The target was a coenzyme Q-binding protein COQ10 START domain-containing protein from unclassified Gammaproteobacteria.

Target sequence: MYALVNNIEAYPDFLSWCKTAQVTNKSETHLQATIAVEVGKIKQSFSTGNTMRPGRSINMQLVEGPFRFLSGCWRFEPQANQSCQIRLVIEFEFKNKLLKLALSHTFNHIMESMVDAFTRRAVEIYGKR

Starting nanobody, numbered sequentially: QVQLQESGGGLVQAGGSLRLSCAASGSTDPILAAGWYRQAPGKQREFVAISNSRVAEYAGSVKGRFTISRDNAKNTVYLQMNSLEPEDTAVYYCNVYILGNEYWGQGTQVTVSA

Computed backbone of the complex, before any changes:
Amino acid sequence: MYALVNNIEAYPDFLSWCKTAQVTNKSETHLQATIAVEVGKIKQSFSTGNTMRPGRSINMQLVEGPFRFLSGCWRFEPQANQSCQIRLVIEFEFKNKLLKLALSHTFNHIMESMVDAFTRRAVEIYGKR
Amino acid sequence: QVQLQESGGGLVQAGGSLRLSCAASGSTDPILAAGWYRQAPGKQREFVAISNSRVAEYAGSVKGRFTISRDNAKNTVYLQMNSLEPEDTAVYYCNVYILGNEYWGQGTQVTVSA
């Protein structure tokens, strides 16, 4: 699961809301990601700085986008039978009332669907998790 | 590129009405959310009204008197202002979200005389 979630450049292949995903300054413990969201008439990009503990966690902090703040954390917990439990905690607030009114419905839907989307993708790729 | 032209302001007696317009040009993409703000001399800019396709929200001081609306075919946002009071005197600014960006109008003066 960690490798799947950290392979950000593959996001457009299976996330319907993700038009493009670019990664820069990548190392084992840090990267910057830029995500272009396209849902209906919404076209919005944002960027995060990610700090990784390989196989354990991915912390995301806002670099640029329509948010006053955004932070998130994926956690990956090994299970007894070779499976992995994943958790996502994410917090965000839009910069102002206009952006909130324009974008909240779309971004709330995206966040609600994240864990399920990666779980389904893992089954497609690995066939058992 | 995208430009906003506000109009419809002016001088009106208390109790009167005005309709402000804010027309977006330079893009064929729709206005997805729009709002109106105002600034009286010596005061901070304050929220008046905001809407998208589903909801509208108003400042308490204007609720029931002002109505935000829009015409998507013309890419234009309106503010209908009824029962105007001298305290409504300000420069009114429109604010729109189009194609991933926010835009502000230049402002239009509304003056309400006693």
């Amino acid at each position: 699961m960690y490798a799947l979630v950290n392979n950000i450049e593959a996001y457009p292949d299976f996330l319907s809301w993700c038009k493009t995903a670019q990664v820069t300054n990548k190392s084992e413990t840090h990267l910057q990601a830029t995500i272009a969201v396209e849902v209906g008439k919404i076209k919005q990009s944002f960027s995060t700085g990610n700090t990784m503990r390989p196989g354990r966690s991915i912390n995301m902090q806002l670099v640029e986008g329509p948010f006053r703040f955004l932070s998130g954390c994926w956690r990956f917990e090994p299970q007894a039978n070779q499976s992995c439990q994943i958790r996502l905690v994410i917090e965000f607030e839009f910069k102002n009332k206009l952006l909130k009114l324009a974008l909240s419905h779309t971004f709330n839907h995206i966040m609600e669907s994240m864990v399920d989307a990666f779980t389904r993708r893992a089954v497609e790729i690995y066939g058992k998790r | 590129q995208v430009q906003l032209q506000e109009s419809g302001g002016g001088l009106v007696q208390a109790g009167g009405s005005l309709r402000l317009s804010c027309a977006a040009s330079g893009s064929t993409d729709p206005i997805l959310a729009a709002g109106w703000y105002r600034q009286a001399p010596g005061k901070q800019r304050e929220f008046v009204a905001i809407s998208n396709s589903r909801v509208a929200e108003y400042a308490g001081s204007v609720k029931g008197r002002f109505t935000i609306s829009r015409d998507n075919a013309k890419n234009t946002v309106y503010l209908q202002m009824n029962s105007l009071e001298p305290e409504d005197t300000a420069v009114y600014y429109c604010n729109v979200y189009i194609l991933g960006n926010e835009y502000w109008g230049q402002g239009t003066q509304v003056t309400v005389s006693a």

All structures and changes in binding described here were predicted, not measured.

The first candidate carried Y97->L in CDR3, where the tyrosine hydrogen-bonded to target Q44 and packed against the target's helical residues L98, L99, A102 and L103. The predicted verdict on binding was unfavorable, and the starting design remained the baseline. Leucine reached only L98 and L99, and binder N95 lost its contact with L98. The site probably needed the ring's reach, its hydroxyl, or both.

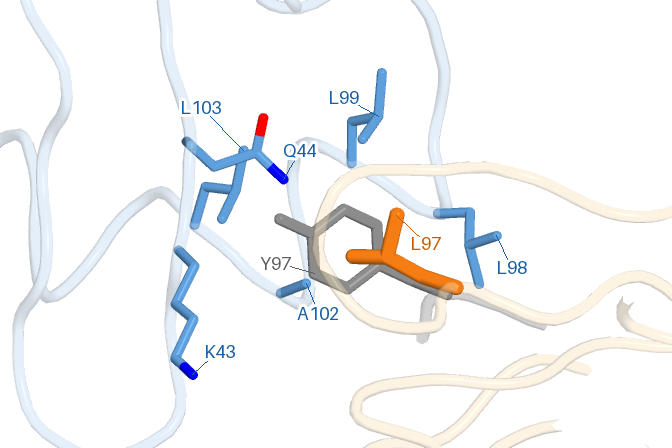
Y97->L with target K43, Q44, L98, L99, A102 and L103 (old side chain gray, new orange, target blue). Only one of the repeated predictions is pictured each time, with dashes for its possible hydrogen bonds; a bond that most other predictions lack is treated as absent in the text.

In L32->A + R54->L, the CDR1 leucine had rested against target K41 and I42, while the CDR2 arginine had grazed target H105. Recognition was predicted to deteriorate. A32 scarcely reached I42 and L54 made no stable contact, so either loss could have been responsible.

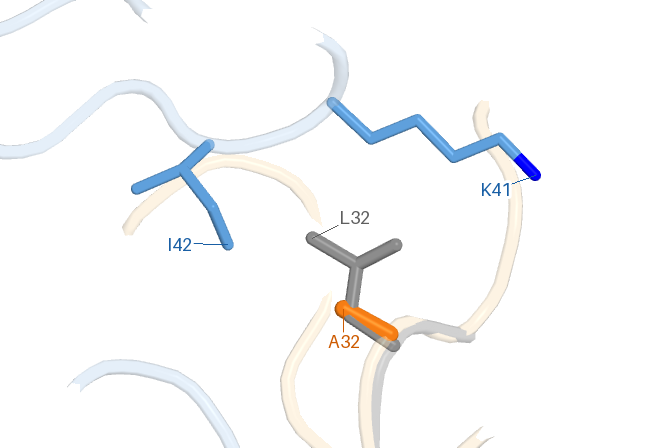
L32->A with target K41 and I42.

L99->R replaced a binder CDR3 leucine that lay against target K43. The modelled interface became stronger, and this candidate became the baseline. The arginine still lay against K43, bringing like charges together, so its contacts did not explain the gain.

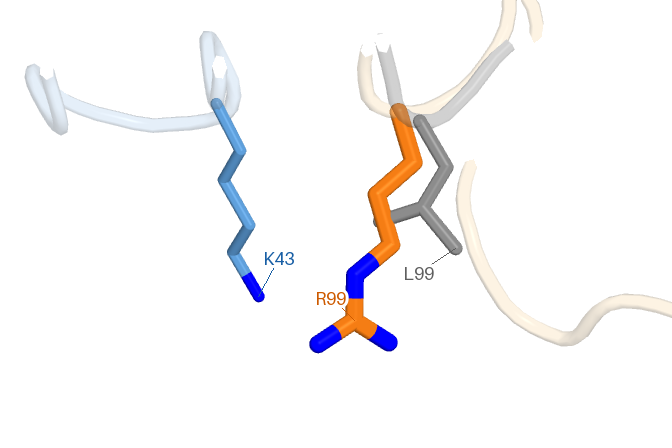
L99->R with target K43.

R54->G removed the binder side chain that brushed target H105. In the prediction, this mutant looked like a step backward. Glycine made no lasting contact. Both candidates lacking R54 had now fared worse, suggesting that it mattered more than its marginal contact implied.

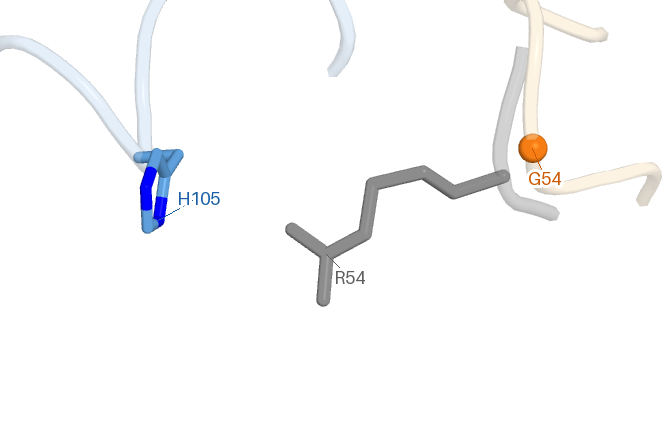
R54->G with target H105.

A33->M + R99->W altered a CDR1 alanine seated against target L98, L101 and A102, along with the arginine beside target K43. Predicted affinity worsened sharply. No reliable binding arrangement emerged. Crowding by either bulky replacement was plausible, but their effects could not be separated.

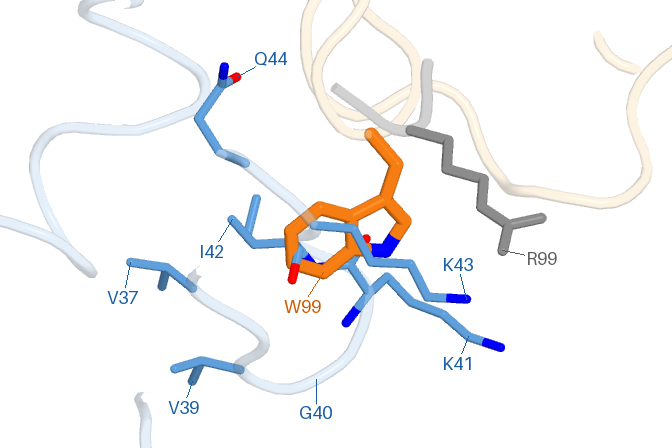
R99->W, overlaid on the baseline's pose, with target V37 and V39 through Q44.

L32->F + S51->N changed the leucine on target K41 and I42 and a CDR2 serine at the edge of target L101. The computed verdict was strongly unfavorable. F32 kept both contacts and added target A102, and N51 remained peripheral, but binder I50 lost contact with target L98. Either larger side chain may have disturbed the fit against the helix.

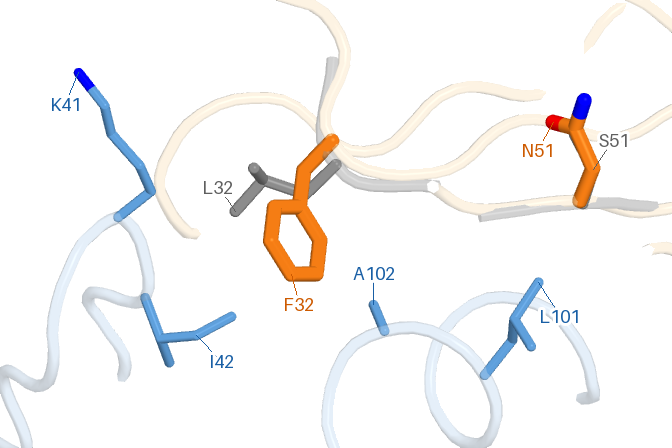
L32->F + S51->N with target K41, I42, L101 and A102.

G35->R + I50->L involved a CDR1 glycine just within reach of target L98 and a CDR2 isoleucine contacting target K97, L98 and L101. Recognition was expected to deteriorate greatly. The binder could not be placed with confidence. A long, charged side chain near L98 may have been hard to accommodate, although the altered branching at position 50 could also have contributed.

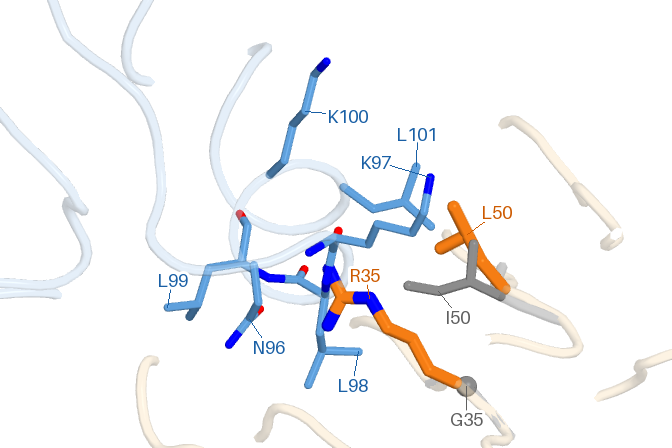
G35->R + I50->L, overlaid on the baseline's pose, with target N96 through L101.

L32->D + R99->W replaced the binder residues lying on target K41 and I42 and on target K43, respectively. The modelled interface became much weaker. Again, there was no dependable structure to interpret. A charge beside hydrophobic I42 may have been costly, but W99 had now appeared in two poor candidates, and neither mutation was tested alone.

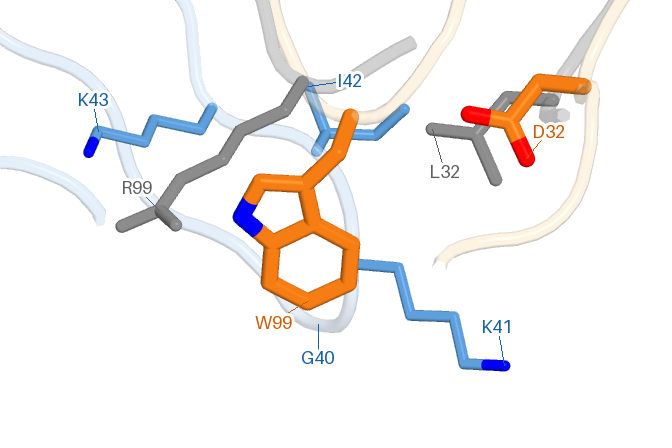
L32->D + R99->W with target G40, K41, I42 and K43.

S51->G trimmed the serine that grazed target L101. The mutant looked equivalent in predicted binding and was not retained. Glycine stayed at the margin of L101, and binder A33 lost its contact with target L98 at no evident cost. The serine side chain seemed dispensable.

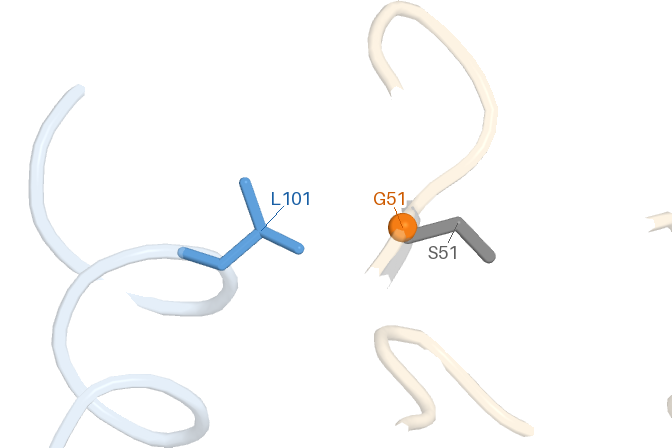
S51->G with target L101.

A33->S added a hydroxyl to the alanine facing target L98, L101 and A102. Predicted affinity was maintained, and the baseline stood. Serine kept the packing with L101 and A102 and hydrogen-bonded to the L98 backbone, perhaps offsetting the cost of a polar group in this hydrophobic patch.

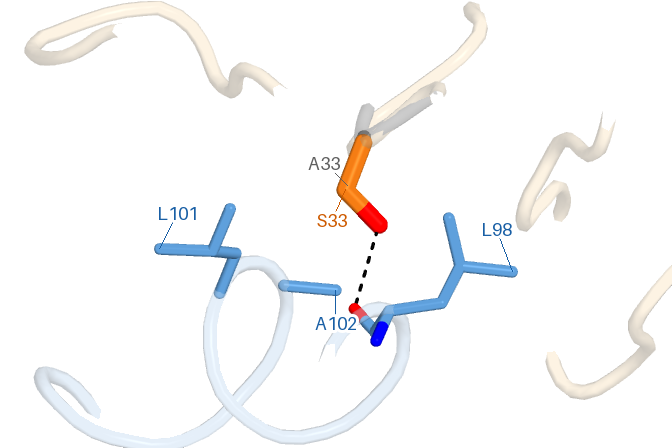
A33->S with target L98, L101 and A102.

E57->D shortened the CDR2 side chain that formed a salt bridge with target K97. The predicted verdict was neutral, and glutamate was kept. Aspartate made no persistent contact, which suggested that the bridge contributed little, as is common when charges are exposed to water.

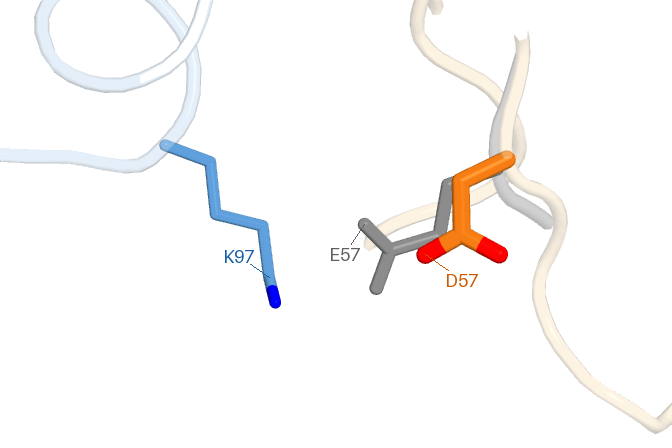
E57->D with target K97.

L32->I + G100->S changed the leucine on target K41 and I42 and a CDR3 glycine whose backbone hydrogen-bonded to that of target K43. Recognition was predicted to improve, and both mutations entered the baseline. I32 contacted target I42 and A102, while S100 lay against K43 and made a backbone hydrogen bond to target Q44. Binder R99 now paired with the K43 backbone. A better fit along the target strand was a plausible cause, though neither mutation could be credited individually.

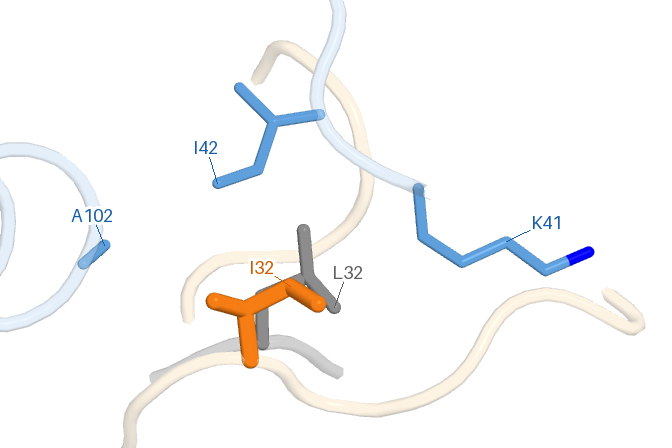
L32->I with target K41, I42 and A102.

V55->I enlarged a CDR2 valine that only skimmed target L101. The modelled interface became neither stronger nor weaker, and the mutation was set aside. Isoleucine did pack against L101, but the extra contact apparently added little.

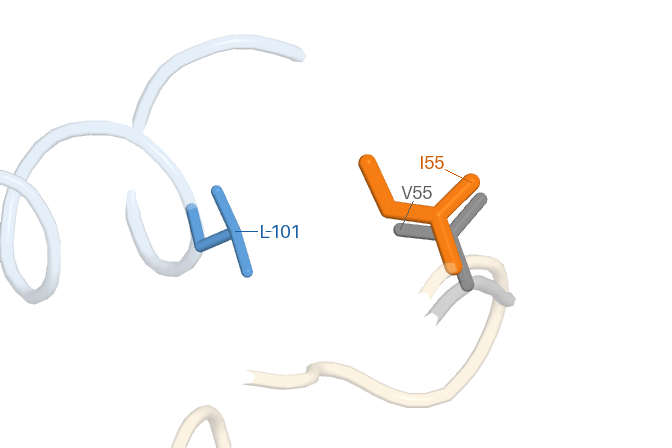
V55->I with target L101.

N101->S altered a CDR3 asparagine with no regular partner on the target. In the prediction, the mutant looked much like the baseline, which was kept. Serine likewise found no partner, consistent with a position outside the interface.

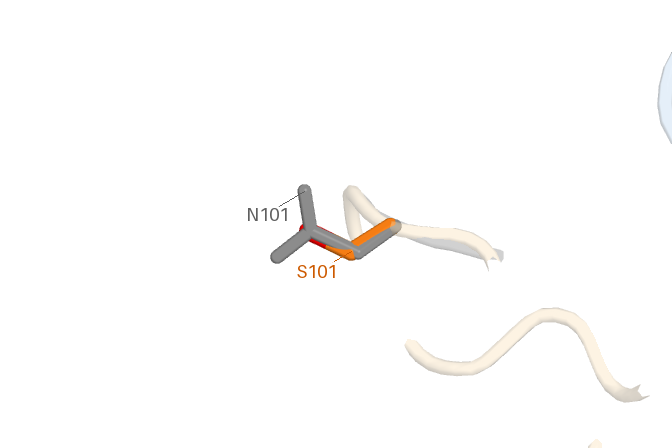
N101->S, with no target residue near enough to be shown.

D29->F replaced a CDR1 aspartate in marginal contact with target K41. Predicted affinity improved, and the mutation joined the baseline. F29 packed against K41, probably using the lysine's hydrocarbon stem. Binder R99 also gained contact with target E38 and hydrogen bonds to the target backbone at G40 and K41, and its charge no longer sat close to that of K43. Although binder S100 lost its packing against K43, this rearrangement of CDR3 may have supplied part of the gain.

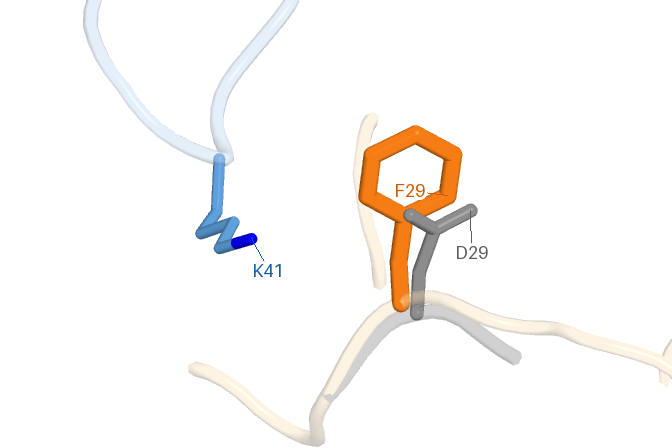
D29->F with target K41.

R99->V replaced an arginine that by now lay along target K41, I42 and K43, formed a salt bridge with E38, and hydrogen-bonded to the backbones of G40, K41 and K43. The computed verdict on binding was unfavorable. Valine kept only the packing and backbone bond with K43, while binder S100 exchanged its hydrogen bond to K43 for packing. Like leucine earlier, valine probably lacked the length and polar tip that suited this site.

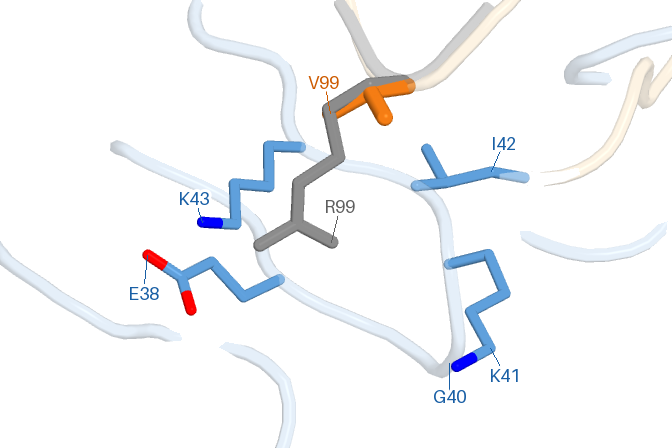
R99->V with target E38, G40, K41, I42 and K43.

The best design therefore carried D29->F + L32->I + L99->R + G100->S. It was predicted to bind far better than the starting nanobody, and its interface was modelled with confidence.

Final sequence: QVQLQESGGGLVQAGGSLRLSCAASGSTFPIIAAGWYRQAPGKQREFVAISNSRVAEYAGSVKGRFTISRDNAKNTVYLQMNSLEPEDTAVYYCNVYIRSNEYWGQGTQVTVSA

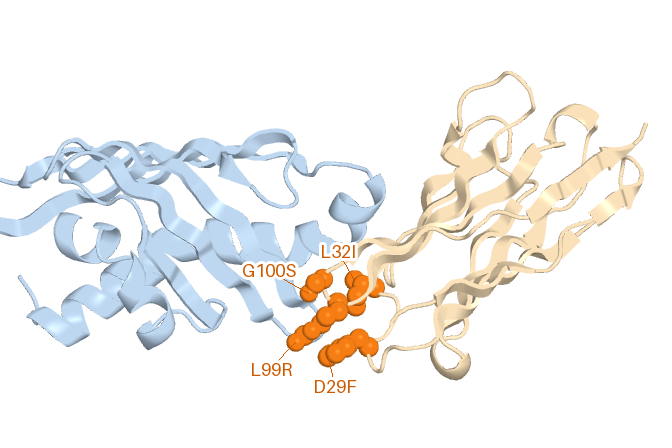
The final complex, with the target pale blue, the binder pale orange and the mutated side chains as orange spheres.

Overall, the predictions favored a binder that spanned two target surfaces. Against the largely hydrophobic helix from K97 to L103, they preferred tyrosine to leucine at binder position 97, where it also reached target Q44, and accepted a small alanine or serine at position 33. Binder F47, I50, N52, N95 and E102 completed this face, although none was mutated alone. Along the target's strands and loop from E38 to Q44, the predictions favored phenylalanine over aspartate at binder position 29, arginine over aliphatic residues at 99, and the pairing of I32 with S100.

The predictions argued against removing binder R54, and against the combinations that put bulk at 33 or 35, tryptophan at 99, or alanine, phenylalanine or aspartate at 32. Conservative single mutations at 51, 55, 57 and 101 left predicted binding about the same, even when they added a hydrophobic contact or broke a salt bridge.